The target is the epsilon subunit of bacterial DNA polymerase III.

Target sequence: MAIEYAVDTETTGLEVSDGDRIIEISFTEITRDPNPRTFHSYFNPGDQQVNPEAFEVHGLSNEFLADKPSFADTIPAILEFLDETGDEEVSLVIHNAPFDMGFIELECEEAGTPFPKKYKIIDTLKLAIKAFPGSRHSLDALCTRFNIDRTKRTKHGAQVDTELLAAVYLAWFGQKGLELQVSESGEDADEKVTLGAMNTIQVPLDQAAAIANPPAESWAKFFAKPAA

Starting minibinder sequence: ESERVRELTQLLMEAMVNMNILENRFFEVKADDEMDAEEKAQDLAELDEALLWLENAMDALKEELEAAKEEDRRRRRRRRR

Predicted complex (target, then binder):
Amino acid sequence: MAIEYAVDTETTGLEVSDGDRIIEISFTEITRDPNPRTFHSYFNPGDQQVNPEAFEVHGLSNEFLADKPSFADTIPAILEFLDETGDEEVSLVIHNAPFDMGFIELECEEAGTPFPKKYKIIDTLKLAIKAFPGSRHSLDALCTRFNIDRTKRTKHGAQVDTELLAAVYLAWFGQKGLELQVSESGEDADEKVTLGAMNTIQVPLDQAAAIANPPAESWAKFFAKPAA
Amino acid sequence: ESERVRELTQLLMEAMVNMNILENRFFEVKADDEMDAEEKAQDLAELDEALLWLENAMDALKEELEAAKEEDRRRRRRRRR
Repeated sequence: MAIEYAVDTETTGLEVSDGDRIIEISFTEITRDPNPRTFHSYFNPGDQQVNPEAFEVHGLSNEFLADKPSFADTIPAILEFLDETGDEEVSLVIHNAPFDMGFIELECEEAGTPFPKKYKIIDTLKLAIKAFPGSRHSLDALCTRFNIDRTKRTKHGAQVDTELLAAVYLAWFGQKGLELQVSESGEDADEKVTLGAMNTIQVPLDQAAAIANPPAESWAKFFAKPAA
Repeated sequence: ESERVRELTQLLMEAMVNMNILENRFFEVKADDEMDAEEKAQDLAELDEALLWLENAMDALKEELEAAKEEDRRRRRRRRR
């Protein structure tokens, strides 16, 4: 059958076209085998500094990254890892895949080694939006939904996040997920899967600017900001 | 890149920080077995509402950012002959 890898990256920021770069990547085989195949590396982003907001999320400093290999130099090892199993089809399972694939594809292209098109991309964010309308769809929310212990995640890290995503994917598709993938004869199943309120909360862009300072006073108690 | 792309990117990055803070707080409250049960349920409900609102705000920002990036790409192609 296909071999599936959970994939996650950490980056200096959100915009690869502005020079943001991958600083961590992880691949974790999605399997019930206690010894999954894994690949993990950190990268020196070169001249690009880690954005302060990104650092707050993942904890990877420029000083820590300074002695790491470049992503470009590591591409051959990544491709060797992905292709090591020979003729098996490889799927890359990614939560919000356009983000990570955008970075991977651009950096591979700039390095002169275009990322192969043969890998199937499975976007678990898109799957979650379709399956669980009206609910949260973040990796943390899926961990809660599938009762996956996320106590080891205090900062976003690619290795921890691929382990969590792999566990979510197995819980979701390893038993009941096969039944959901069968066919679109789910007119009867639609009442239980697609029922409920769609996520109808629309946030105007002017209110989006208030996200950095949460708009409701009742939510302020959850932000622990010490006095300077 | 245009000023619009930079502004939207900055807002989205700030939203990511707030999402991370609220997610960690949700886990802390959920794991607190000494908290009053009714207060705990209320806090988890408020955190879930805040996280859902923030997720929707980030989705809106992402859509606007993608549109702004597409417009920038079209302008660059038209300016270079």

All structures and binding outcomes here are computed predictions, not measurements.

Step 1 changes the binder by Q10R, A15K and D48E. Q10 hydrogen-bonds to target E53, A15 rests against target I211, and D48 forms a salt bridge with target R136. The predicted effect on affinity is detrimental, so the starting design remains the running best. E48 and K15 keep their partners, but R10 loses the hydrogen bond and binder L54 leaves I211, which may explain the decline.

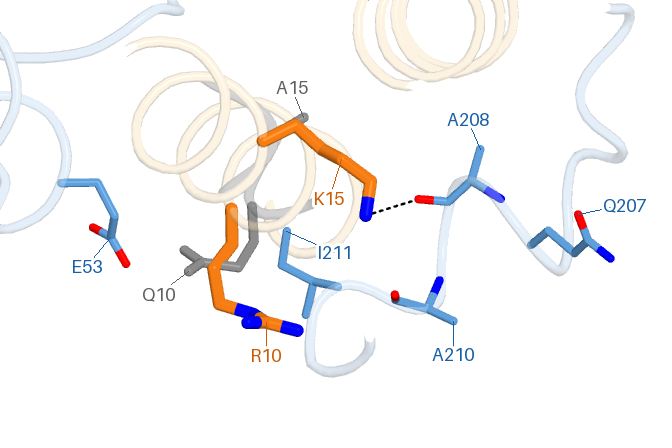
A15K and Q10R near target E53 and I211, with old side chains gray, new ones orange and target residues blue. Here and below, any dashes link polar atoms that lie close in one sampled model; only those that persist from model to model count as bonds in the text.

Step 2 makes two changes, N18L and D59Y. N18 hydrogen-bonds to the target backbone at I211 and A212, while D59 has no steady partner. The modelled outcome is an improvement, and both are carried forward. L18 lies against target I211 and F223. Y59 meets target L125 and I129 and hydrogen-bonds to H137, so its ring and hydroxyl plausibly recruit a new patch.

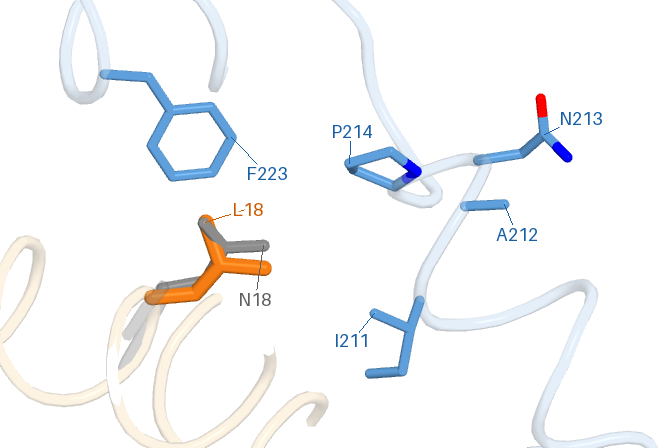
N18L beside target I211, A212 and F223.

Step 3 tries E23H and A50V. E23 hydrogen-bonds to target S138 near the like-charged D140, and A50 touches target W219. Predicted binding decreases sharply, and the pair is dropped. The binder cannot be placed reliably, so there are no contacts to explain the loss.

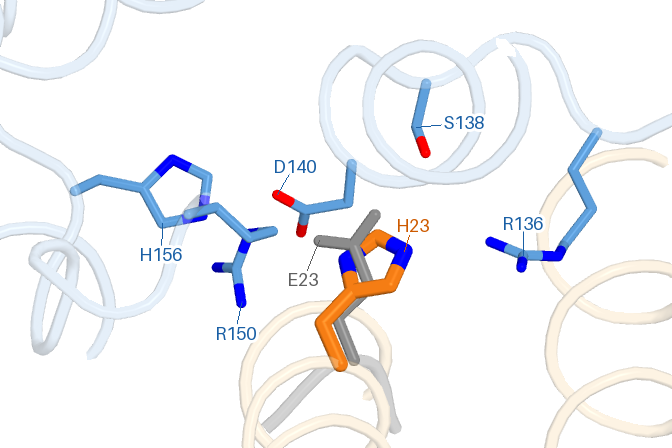
E23H near target S138 and D140.

Step 4 combines L22F, N24L and E49W. L22 contacts target F223, N24 hydrogen-bonds to target R150, and E49 has no steady contact. This variant is predicted to bind far more weakly than the running best and is discarded. Its position on the target is uncertain, leaving the cause unresolved.

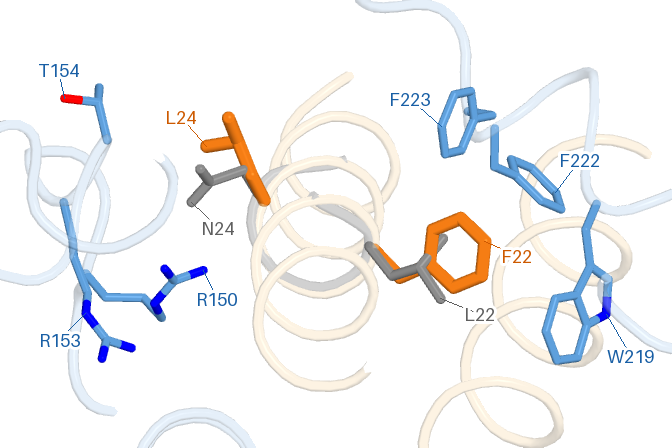
L22F and N24L with target R150, F222 and F223.

Step 5 brings N24W, F27R and E64I. N24 bonds to target R150, F27 lies against target D140 and R150, and E64 grazes target L205. With these introduced, the modelled complex is much weaker, and none is kept. R27 pairs with D140, but W24 only brushes target H156 and I64 has no steady partner. The binder shifts and its K30 nears R150, possibly adding repulsion to the lost hydrogen bond.

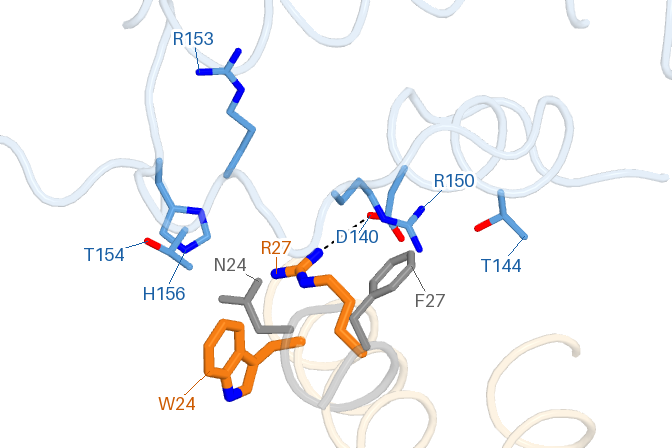
F27R and N24W among target D140, R150 and H156.

Step 6 tests L12W and A15R, where L12 contacts target L14 and A15 just reaches target I211. Per the model, the pair greatly impairs recognition, so the running best stands. W12 still meets L14, and R15 bonds to the backbone of target A212. Binder L11 loses target A208, but the contacts do not account for so large a drop.

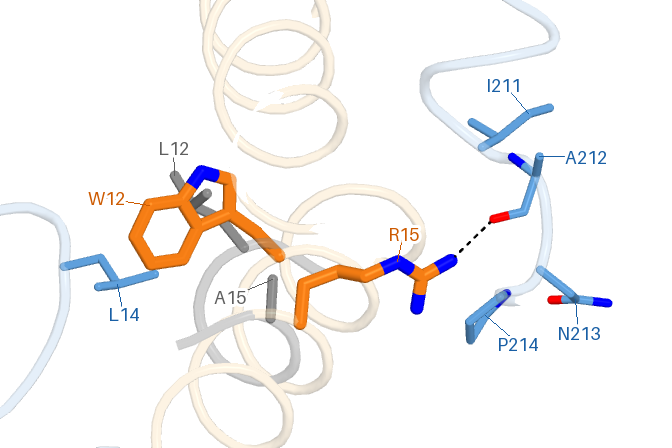
A15R and L12W near target L14, I211 and A212.

Step 7 applies L18F, I21L and L22M to three residues touching target F223, with L18 also on I211. Essentially no effect on affinity is expected, and they are not adopted. All three replacements retain F223, and F18 trades I211 for target W219. This aromatic patch seems to accept several hydrophobic shapes.

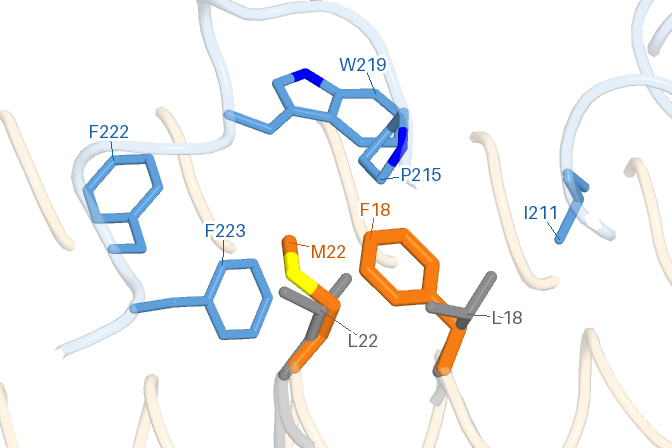
L18F and L22M against target W219 and F223.

Step 8 makes the changes A15R, F26L and A50G. A15 lightly touches target I211, F26 skims target R136 and T144, and A50 sits against target W219. The computed outcome is a decline, and the set is dropped. R15 again bonds to the target backbone, L26 skims R136, and G50 hardly reaches W219. Glycine may cost both packing and helix stability, though its effect is not isolated.

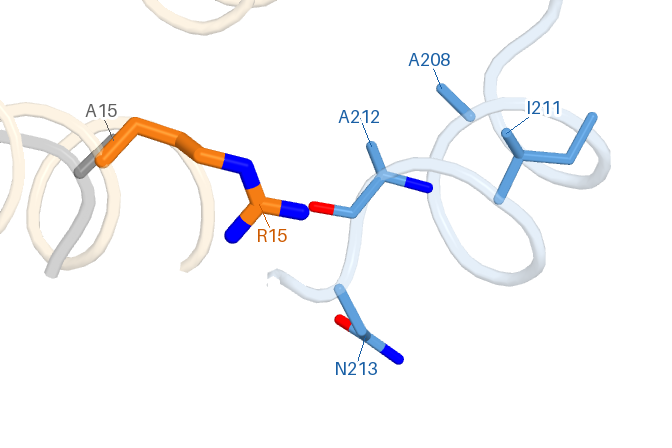
A15R beside target I211 and A212.

Step 9 pairs Q10Y with E64L. Q10 hydrogen-bonds to target E53, and E64 grazes target L205. Predicted binding falls steeply, so neither is retained. L64 settles against L205, but Y10 only brushes E53. As in step 1, the lost hydrogen bond is a plausible cost.

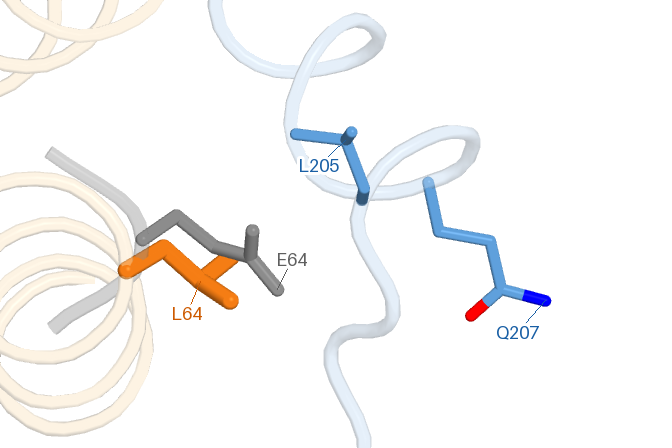
E64L near target L205 and Q207.

Step 10 tries L18R and D48E. L18 contacts target I211 and F223, and D48 pairs with target R136. The variant is predicted to bind much like the running best, which stays. E48 preserves the salt bridge. R18 keeps both contacts and bonds to the target backbone at I211 and A212, perhaps offsetting the cost of placing a charge there.

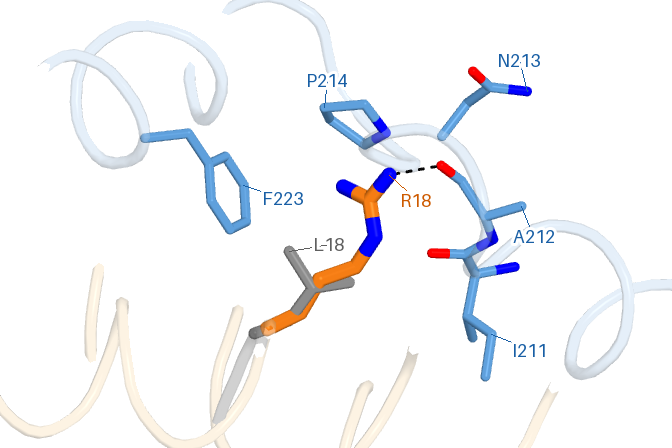
L18R with target I211, A212 and F223.

Step 11 introduces T9K and I21R. T9 just reaches target L14 and E15, and I21 lies against target F223. The modelled complex is tighter and becomes the running best. K9 contacts target E15 and forms a salt bridge with D18, while R21 forms another with target E56. Long, positive side chains appear to complement this acidic face.

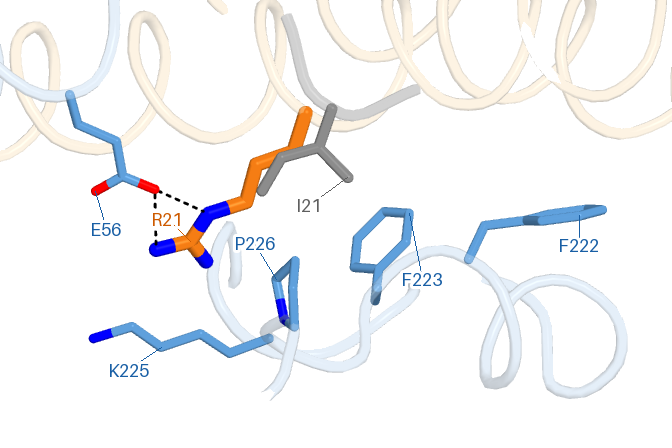
I21R near target E56, F223 and P226.

Step 12 combines L12R, N20H and D48N. L12 now grazes target L14, N20 touches target V57, and D48 pairs with target R136. The model indicates enhanced recognition, and all three are carried forward. R12 lies along L14 and forms a salt bridge with target E15. H20 keeps V57 and bonds to the backbone of target E56, while N48 holds R136 through a hydrogen bond. Further pairing with the acidic face may be responsible, but no single change can be credited.

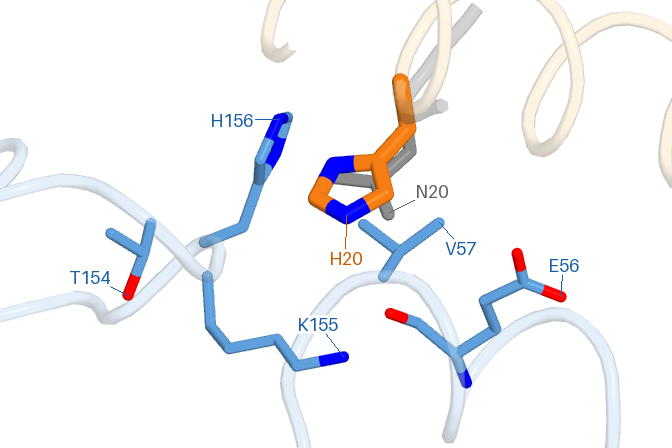
N20H beside target E56 and V57.

Step 13 tests A15I and L51F. A15 lightly touches target I211, and L51 rests on target R136. The expected effect on affinity is detrimental, and both are dropped. I15 has no steady contact. F51 spans R136 and target S138, while binder E55 loses its packing against R136, which suggests crowding by the ring.

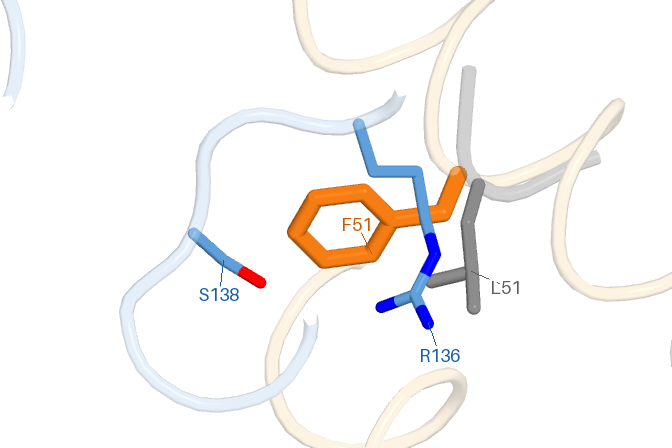
L51F against target R136 and S138.

Step 14 makes the changes A50I and L51M, at residues touching target W219 and R136 respectively. Computed binding is about unchanged, and the running best stands. I50 adds target F222 to W219, and M51 stays on R136. The flexible methionine probably substitutes readily for leucine, and the tolerance of I50 argues against size alone making A50V harmful in step 3.

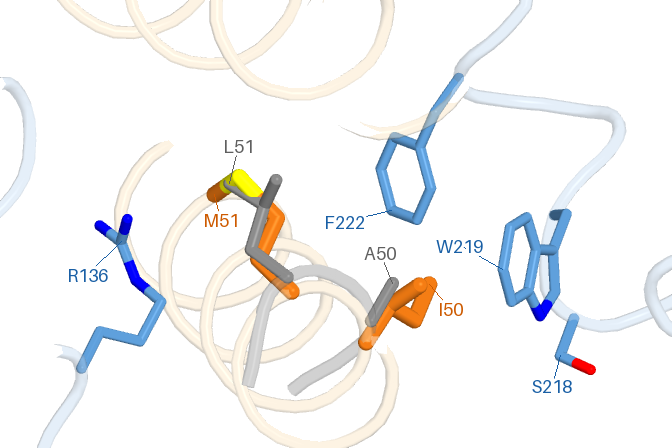
A50I and L51M with target R136, W219 and F222.

Step 15 tries L18N and E28S. L18 contacts target F223, and E28 has no steady partner. No appreciable change in binding is predicted, and neither is adopted. N18 still meets F223, and S28 remains unengaged. Since restoring asparagine appears to cost little, D59Y may have supplied most of the gain in step 2.

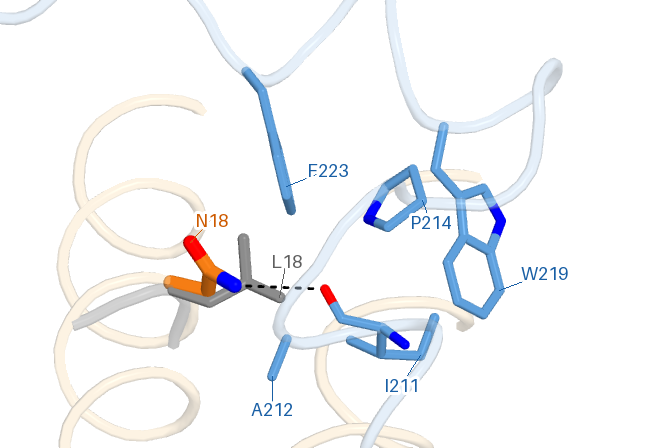
L18N near target I211, A212 and F223.

Step 16 brings R21L, A50L and E55D. R21 pairs with target E56 and touches F223, A50 meets target W219, and E55 lies against target R136 and bonds to the H137 backbone. The variant is a weaker predicted binder than the running best and is discarded. The binder shifts, L21 only grazes E56, L50 loses steady contact, and D55 hardly reaches its partners. Aspartate may be too short to keep the backbone bond.

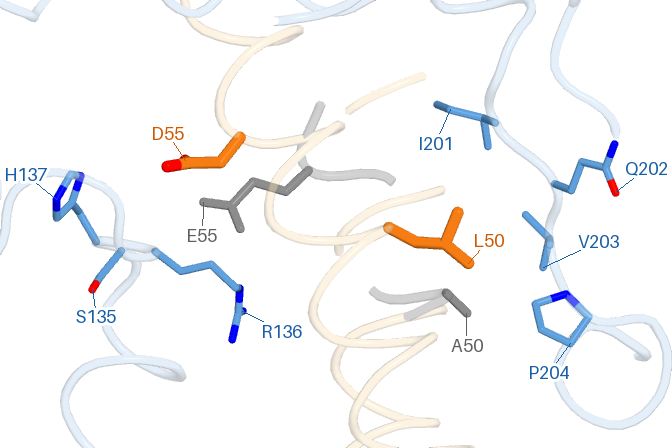
E55D and A50L, shown with target R136, H137 and V203.

Step 17 introduces V17M and E28R. V17 sits against target E53 and E56, while E28 is unengaged. The modelled complex is about as tight as before, so the running best stays. M17 keeps the same partners and R28 finds none, which probably explains the similarity.

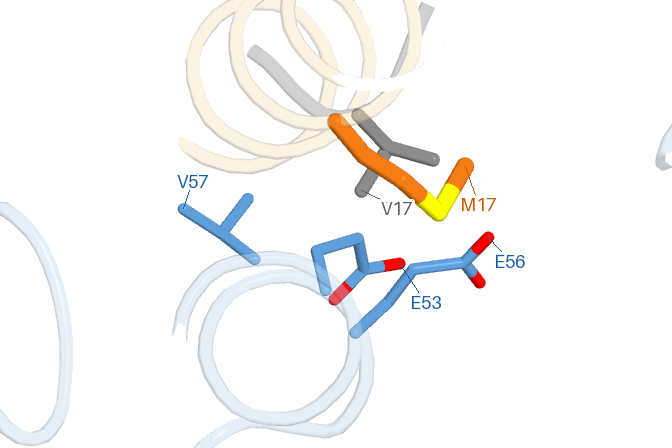
V17M beside target E53, E56 and V57.

Step 18 tests M13L and R21T. M13 contacts target L14, N51 and E53, and R21 engages target E56 and F223. Per the model, recognition probably stays intact, and the pair is not adopted. L13 keeps all three contacts, while T21 has no steady partner. The E56 salt bridge thus seems dispensable, hinting that T9K mattered more in step 11.

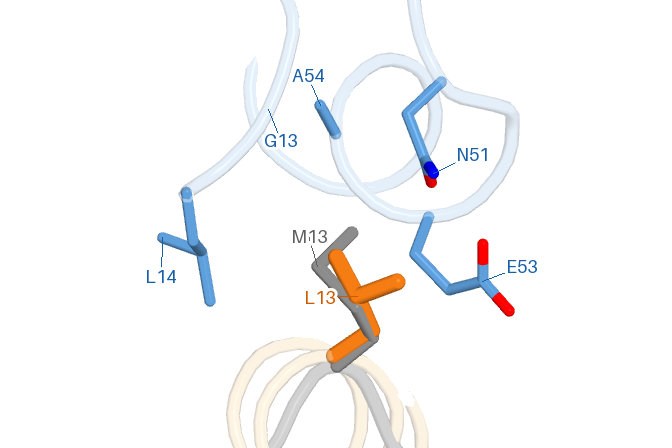
M13L among target L14, N51 and E53.

The overall best is the design from step 12, carrying T9K, L12R, N18L, N20H, I21R, D48N and D59Y. It is predicted to bind far better than the start, with a confidently modelled interface.

Final sequence: ESERVRELKQLRMEAMVLMHRLENRFFEVKADDEMDAEEKAQDLAELNEALLWLENAMYALKEELEAAKEEDRRRRRRRRR

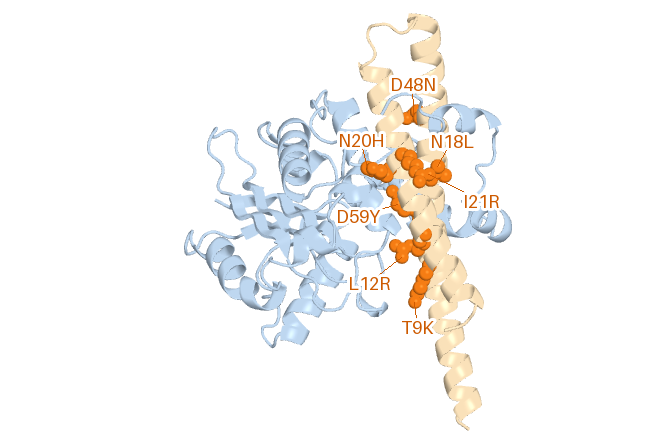
The final complex, with the target pale blue, the binder pale orange and side chains that differ from the start as orange spheres.

On the binder's first helix, the predictions favor long, positive side chains at 9 and 12, facing target E15 and D18, and a hydrogen-bonding histidine at 20 beside target E56. They also favor retaining the polar Q10, E23 and N24, and hydrophobic residues at 13, 17 and 22. Positions 18 and 21 accept varied chemistry, as does the unengaged position 28.

On the second helix, they favor tyrosine at 59, which ends up against target I129 and M198, and glutamate at 55 to reach the target H137 backbone. Target R136 is suited by a hydrogen-bond acceptor at binder position 48 and by leucine or methionine at 51. Binder D43, E46, L47 and W53 hold the target's W219, K221 and F222 patch, although they are never varied.

The predictions argue against enlarging binder A15, making N24 or E64 hydrophobic, shortening E55 or placing phenylalanine at 51. At 50, alanine and isoleucine are the only residues seen without a predicted loss. Because every step combines changes, these preferences for individual positions remain inferences.